# Redesigning a minibinder for a SnoaL-like protein

The target is a SnoaL-like domain-containing protein from Sordariomycetes.

Target sequence: MSEIQLNSNSVSLGDWVDELFKKIFFQPDDALSKEVFTEYIAPDLLVRYNHSRFTYDQFLDAITQGRMKDSMSIQSNDEIQAWDAPDGSGAGCVAHMSLFTLTDKQTNQAVKSSSLILANVQVRDGKRVLAELTEIAK

Starting binder: SMFAFYALQLALKIAMEDPDQREEMLRVAKLNAQDALEAGVLPSDVAMLEDIRRKLEDVDREHGGETPEIREYIAESFRLIDELIRQAQ

Backbone model:
Amino acid sequence: MSEIQLNSNSVSLGDWVDELFKKIFFQPDDALSKEVFTEYIAPDLLVRYNHSRFTYDQFLDAITQGRMKDSMSIQSNDEIQAWDAPDGSGAGCVAHMSLFTLTDKQTNQAVKSSSLILANVQVRDGKRVLAELTEIAK
Amino acid sequence: SMFAFYALQLALKIAMEDPDQREEMLRVAKLNAQDALEAGVLPSDVAMLEDIRRKLEDVDREHGGETPEIREYIAESFRLIDELIRQAQ
């Protein structure tokens, strides 16, 4: 099995969300991260992150600043549940739990972190986009 | 966690600039400082924490006397940020 294609509506929702997050967070190429964000995140995105809410622009800014400070590597990623929309479009919801490491780029000091997410994936103009994200991070 | 300091900085920026959101954003700033304390800090965070503290000092100077709720959230946030700095050192 080769690379997961984000323009595919037939790959499982869990695999699609995993590849989306891999490209945005868990790889070193900043230009790729921003390109994927721009292509596959809905411009009306709502993010809930613990006590906070981010708009599309705030979430992009947070990611850009976070990538300047830290690199991120995934240790495990477990799908908890997925719901595929019955219309067969490729839309739906998925929840997963990730364990990952943030490594400070200046000091090489690292912290472990975890994230439980619920992703709402819509299909717009025939393409999957992330439309809502709820995250509990610690 | 990954975005806690960004969320704290964003909350302080909004609290300084937007009177309609000021009290709520100071509450959010306090809560993000609490989250950071539970998650833990590294010595490399000290410079950022000191900058956050300076931004809170600016909010306190400009708006700290507006209501008891604002005063309380600012005071709690100072205590939490000072503890974060202490733990990072």

All structures and binding effects here are computed, and none has been tested experimentally.

## Step 1

Problem: Given p.Leu10Lys, would the binder be predicted to hold the target more firmly?

Solution: No, far less firmly. Binder Leu10, in helix 1, rests against target Phe54, and with lysine no reliable complex emerges. A charge probably suits this aromatic surface poorly. The starting binder remains the working design.

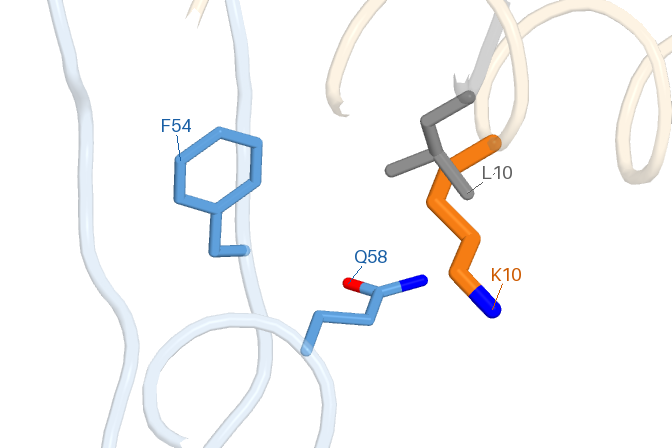
Close-up of p.Leu10Lys with target Phe54 and Gln58, showing the old side chain in gray, the new in orange and target residues in blue. Only one of the repeated predictions is pictured each time, with dashes for its possible hydrogen bonds; the description keeps to bonds found in a majority of the models.

## Step 2

Problem: If the binder carried p.Met48Glu, would its predicted binding get stronger?

Solution: Yes, stronger. In binder helix 3, Met48 merely leans on target Lys69, whereas glutamate forms a salt bridge with it, a likely source of the gain. Binder Val28 also picks up target His51. The change is kept.

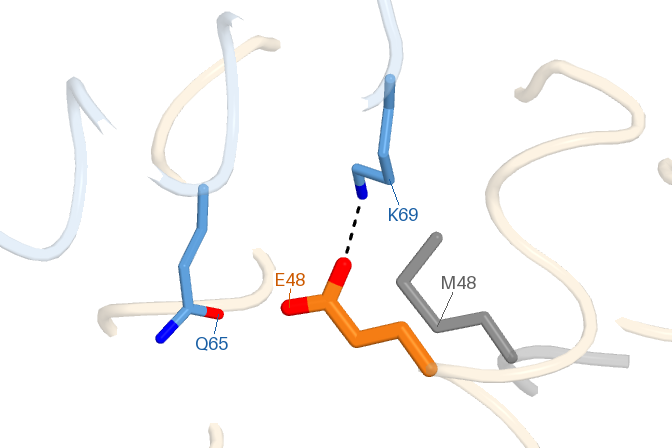
p.Met48Glu with target Gln65 and Lys69.

## Step 3

Problem: Relative to the working design, is p.Val46Arg modeled as a tighter or a looser binder?

Solution: Neither; predicted affinity is about the same. Neither side chain at this helix 3 position steadily touches the target, and binder Met2 loses target Gly66 at no evident cost. Val46 stays.

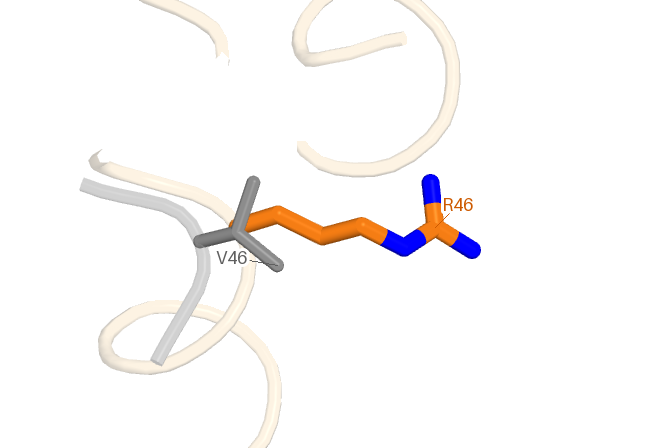
p.Val46Arg, with no target residue near enough to draw.

## Step 4

Problem: Does p.Ala4Thr/p.Val28Ile/p.Asn32Tyr bind more tightly than the working design in the prediction?

Solution: Yes, more tightly. Binder Thr4 hydrogen-bonds to target Tyr49, which alanine only grazed. In helix 2, Ile28 meets target His51 as valine did. Tyr32 retains asparagine's hydrogen bond to target Ser52, contacts Asn50 and adds bonds to the backbone of Tyr49, His51 and Ser52.

The new bonds plausibly outweigh losses elsewhere, including those of binder Leu31 and Asp35 with target His51. No single change can be credited, and all three are kept.

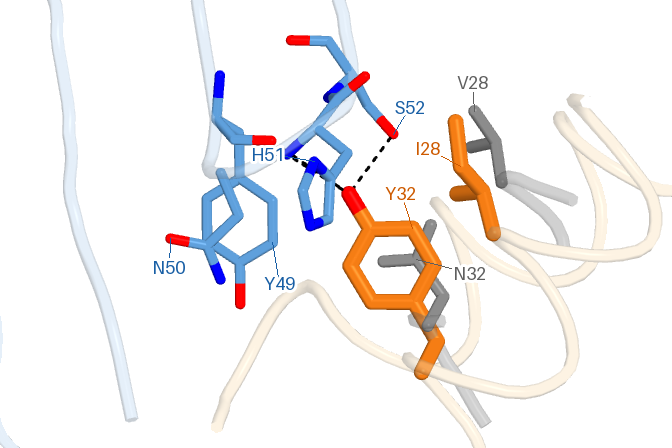
p.Val28Ile/p.Asn32Tyr with target Tyr49, Asn50, His51 and Ser52.

## Step 5

Problem: Should we expect p.Leu42Ala/p.Ser44Glu to bind worse than the working design?

Solution: Yes, far worse, with no dependable pose. Binder Leu42, in a loop, had nestled among target Leu102, Asp104, Gln109, Ala110 and Val111, while Ser44 hydrogen-bonded to target Asp70 and Asp104. Alanine may leave a gap, and those aspartates may repel glutamate. Both changes are dropped.

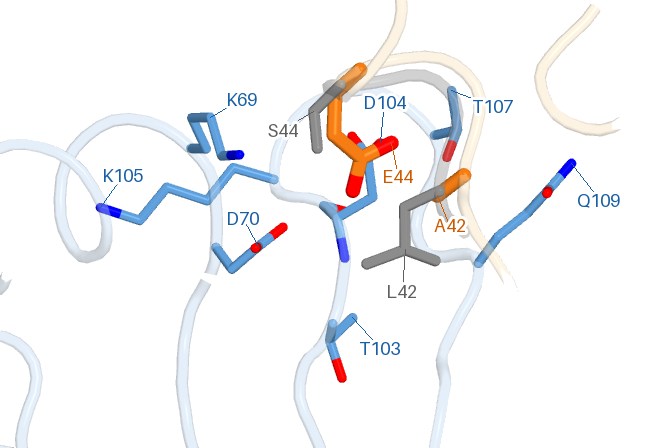
p.Leu42Ala/p.Ser44Glu laid onto the earlier pose, with target residues including Asp70, Asp104 and Gln109.

## Step 6

Problem: Is predicted binding enhanced by p.Ile14Thr/p.Ala39Gly?

Solution: Yes, enhanced. Binder position 14, in helix 1, has no lasting target contact either way, and position 39, in helix 2, only brushes target Val111 and Lys112 before and after. Binder Leu10 regains target Gln58, but the contacts offer no clear explanation. Both changes carry forward.

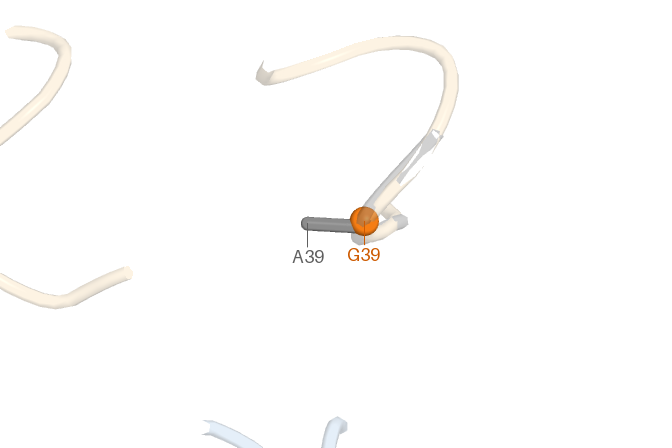
p.Ala39Gly, with no target residue in drawing range.

## Step 7

Problem: Had the binder received p.Thr4Gly/p.Leu42Gly/p.Ser44His, would its modeled hold be firmer?

Solution: No, much weaker. Binder Gly4 keeps only the backbone hydrogen bond to target Tyr49, and Gly42 gives up nearly all of leucine's packing. His44 reaches target Asp104, Thr107 and Gln109 but loses serine's bonds to Asp70 and Asp104. The losses probably add up, and nothing is kept.

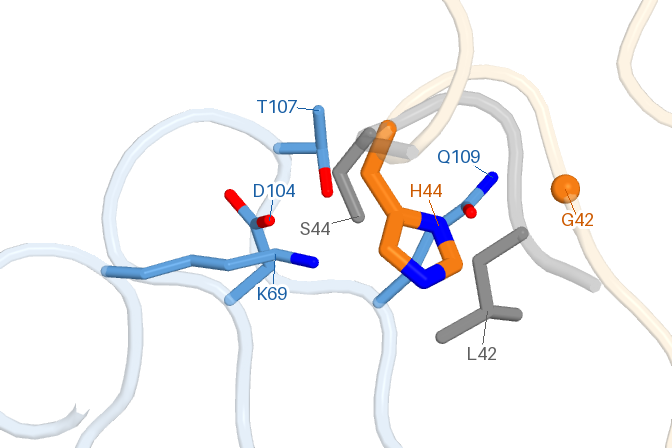
p.Leu42Gly/p.Ser44His with target Lys69, Asp104, Thr107 and Gln109, the old binder laid onto the new pose.

## Step 8

Problem: With p.Phe3Asp/p.Ser44His, would computed binding get stronger?

Solution: No, it would weaken greatly, and no convincing complex forms. Binder Phe3 had sat among target Phe25, Tyr49, Phe54, Phe59, Ala62 and Ile63. Burying a charge in so oily a pocket is likely costly, though replacing binder Ser44 may also contribute. The working design stands.

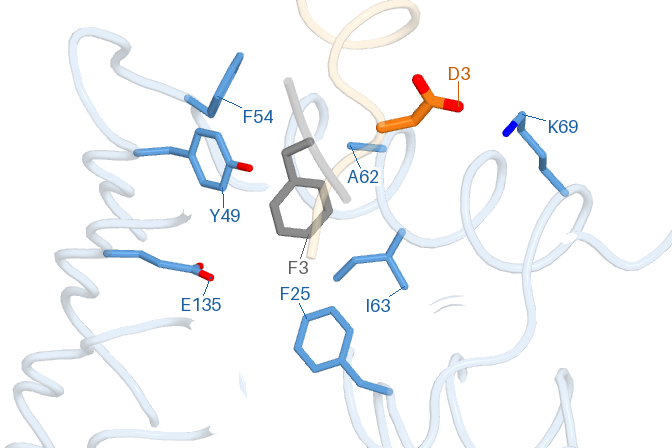
p.Phe3Asp with target residues including Phe25, Tyr49, Phe54 and Ile63.

## Step 9

Problem: Is p.Leu10Val/p.Pro43Ser predicted to be tighter or looser than the working design?

Solution: Much looser. The shorter binder Val10 loses target Phe54 and scarcely reaches Gln58. In helix 3, Ser43 only skims target Thr107 and Gln109, where proline's ring had rested. Thinner packing at both sites may be responsible, and neither change survives.

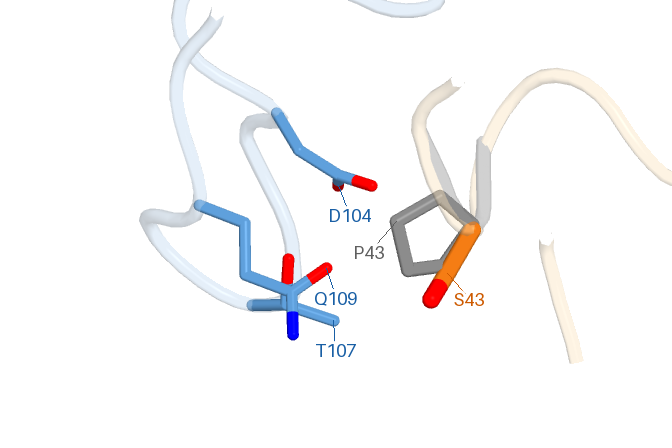
p.Pro43Ser with target Asp104, Thr107 and Gln109.

## Step 10

Problem: Is p.Thr4Gln/p.Ala7Phe expected to bind more tightly than the working design?

Solution: No, far less tightly, and its placement is uncertain. Binder Ala7, in helix 1, had fitted against target Tyr49 and Phe54, where phenylalanine may be too bulky. The longer Gln4 may also miss threonine's bond to target Tyr49. Both are discarded.

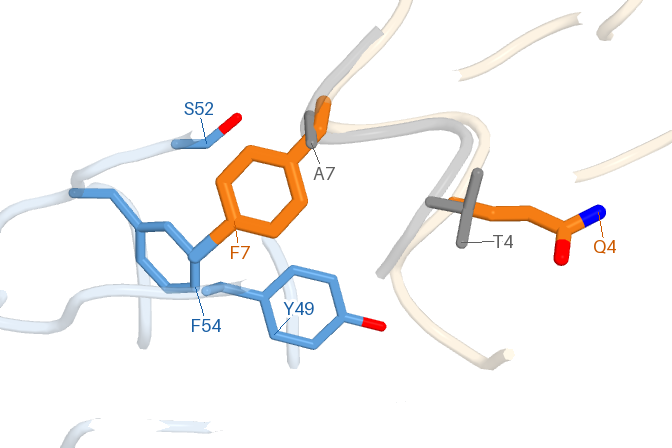
p.Thr4Gln/p.Ala7Phe with target Tyr49, Ser52 and Phe54.

## Step 11

Problem: Should p.Ala7Leu/p.Glu48Ala bind worse than the working design, according to the prediction?

Solution: Yes, far worse. Binder Ala48 forfeits the salt bridge to target Lys69. Leu7 adds a contact with target Ser52, yet binder Phe3 and Thr4 lose their backbone bonds to target Tyr49, suggesting that the extra bulk displaces helix 1. Neither change is retained.

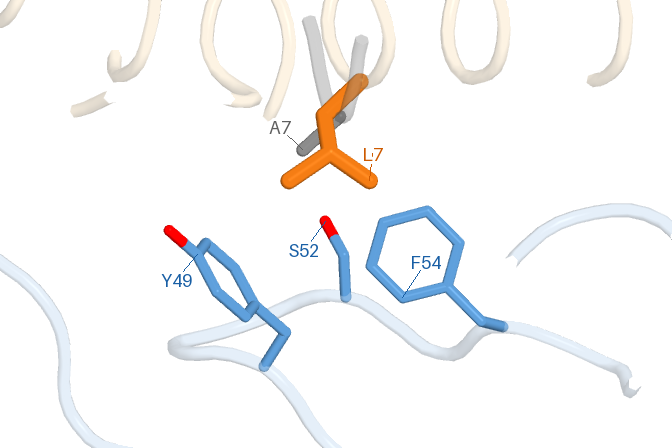
p.Ala7Leu with target Tyr49, Ser52 and Phe54.

## Step 12

Problem: Does p.Phe5Leu/p.Met25Gln enhance modeled binding?

Solution: Yes, it does. These binder positions, in helices 1 and 2, make no persistent target contact before or after, so the contacts leave the gain unexplained. Both changes join the working design.

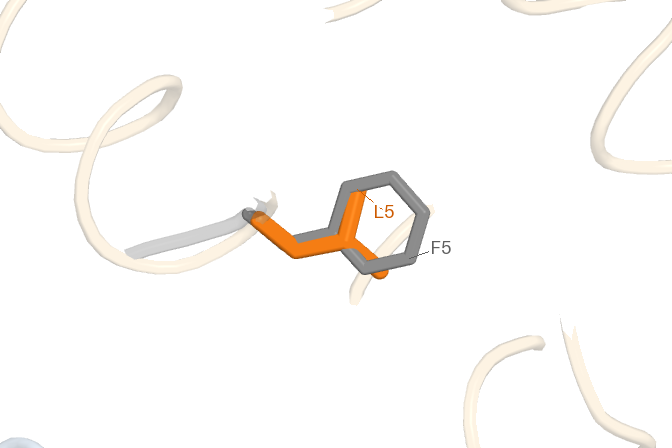
p.Phe5Leu, with no target residue close enough to show.

## Step 13

Problem: Given p.Ile28Leu/p.Gly40Pro, would the binder be expected to hold on more firmly?

Solution: No, far less firmly. Binder Leu28 and Pro40 press against target His51 and Val111, respectively, which their predecessors hardly reached. However, binder Thr4 loses both bonds to target Tyr49, and Phe3 loses target Phe25. Proline may distort the binder's loop and shift its seating. The pair is dropped.

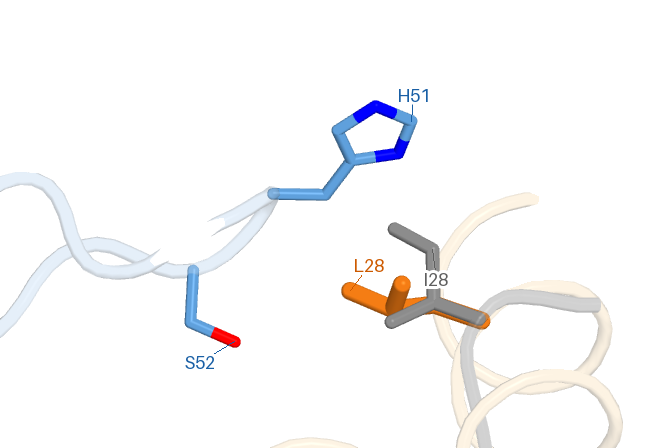
p.Ile28Leu with target His51 and Ser52.

## Step 14

Problem: If the binder carried p.Tyr6Glu/p.Tyr32Ser/p.Glu48Arg, would predicted binding strengthen?

Solution: No, it would weaken sharply. Binder Tyr6, in helix 1, covered target Phe54, Gln58, Asp61 and Ala62, hydrogen-bonding to Asp61 and the Gln58 backbone; glutamate keeps only Ala62. Binder Ser32 loses tyrosine's hydrogen bonds, and Arg48 cannot pair with the likewise positive target Lys69. Any of these could matter, and none is kept.

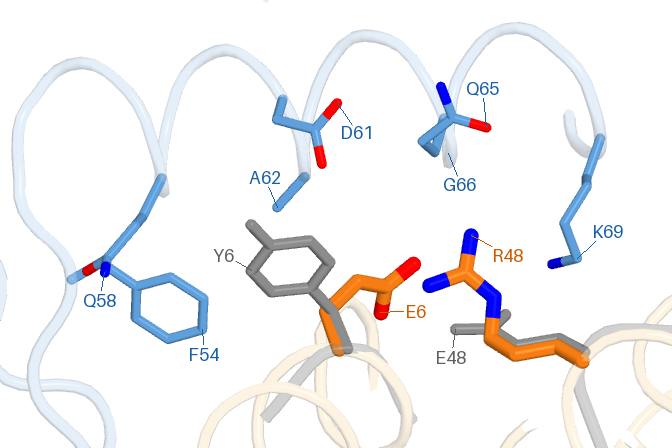
p.Tyr6Glu/p.Glu48Arg with target residues including Phe54, Asp61, Ala62 and Lys69.

## Step 15

Problem: Is p.Ile28Leu alone a tighter or a looser binder than the working design in the model?

Solution: Neither; predicted affinity roughly matches. Binder Leu28 again lies against target His51, without evident benefit, so Ile28 stays. This points to the proline, alone or in combination, as the trouble in step 13.

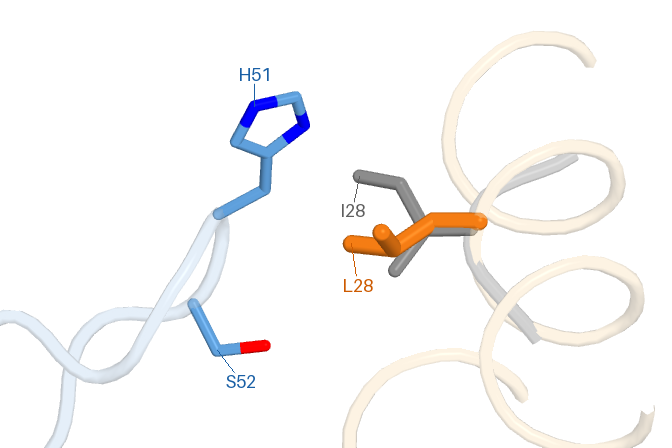
p.Ile28Leu with target His51 and Ser52.

## Step 16

Problem: Is p.Leu5Phe/p.Leu42Gly computed to bind more tightly than the working design?

Solution: No, less tightly. Binder Phe5 only grazes target Lys69, while Gly42 abandons the patch around target Leu102 and Val111. Binder Thr4 also loses its bonds to target Tyr49. The missing leucine packing is a plausible cause, but this variant also undoes part of step 12. It is set aside.

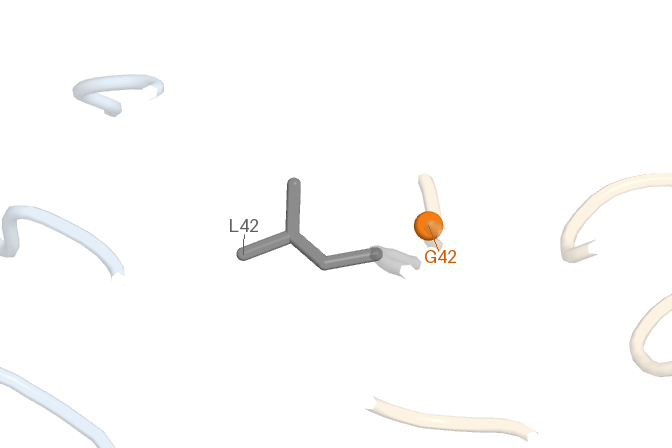
p.Leu42Gly, the old binder laid onto the new pose, with no target residue near enough to draw.

## Step 17

Problem: Should we expect p.Phe3Leu/p.Ser44Glu/p.Asp45Arg to bind worse than the working design?

Solution: Yes, far worse. Binder Leu3 loses target Phe25, Phe54 and Ile63, apparently underfilling the pocket, and Glu44 loses serine's hydrogen bonds. Arg45 trades aspartate's salt bridge with target Lys69 for one with Asp104 and removes a like-charge pairing with Asp70, evidently without rescuing the variant. None is adopted.

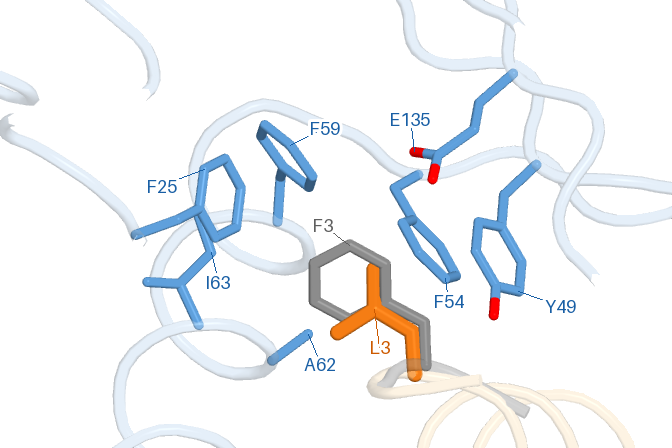
p.Phe3Leu with target residues including Phe25, Phe54, Phe59 and Ile63.

## The resulting design

The best design comes from step 12 and carries p.Ala4Thr/p.Phe5Leu/p.Ile14Thr/p.Met25Gln/p.Val28Ile/p.Asn32Tyr/p.Ala39Gly/p.Met48Glu. It is predicted to bind far better than the starting binder, with a confidently modeled interface.

Final sequence: SMFTLYALQLALKTAMEDPDQREEQLRIAKLYAQDALEGGVLPSDVAELEDIRRKLEDVDREHGGETPEIREYIAESFRLIDELIRQAQ

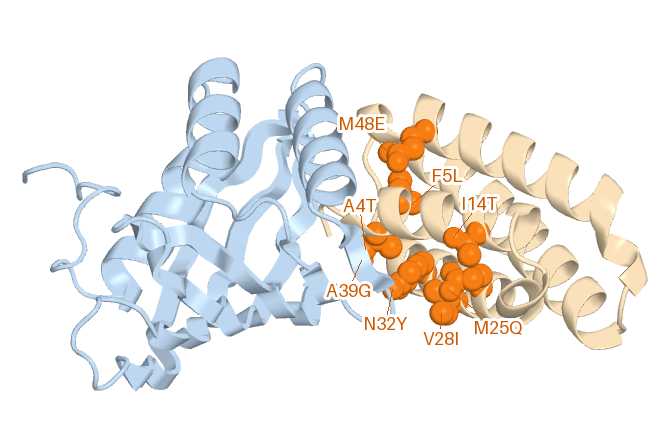
The final complex, with the target pale blue, the binder pale orange and side chains that differ from the start as orange spheres.

## What this target wants

Along binder helix 1, the predictions favor a large aromatic at position 3, filling the target pocket around Phe25, Tyr49, Phe54 and Phe59. They also favor threonine at 4 to bond with target Tyr49, tyrosine at 6, a small alanine at 7 and leucine at 10 against target Phe54. In helix 2, tyrosine at 32 reaches the target backbone around Ser52.

Further along the binder, they favor leucine at 42 against target Leu102 and Val111, proline at 43 and a small hydrogen-bonding serine at 44 beside target Asp70 and Asp104. Acidic side chains at 45 and 48 pair with target Lys69.

The predictions discourage charges at binder positions 3 and 10, bulk at 7 or 44, proline at 40, shrinking the hydrophobic anchors and removing the acid at 48. Most of these lessons come from combined changes, so those at positions 10 and 48, each also changed alone, have the most direct support.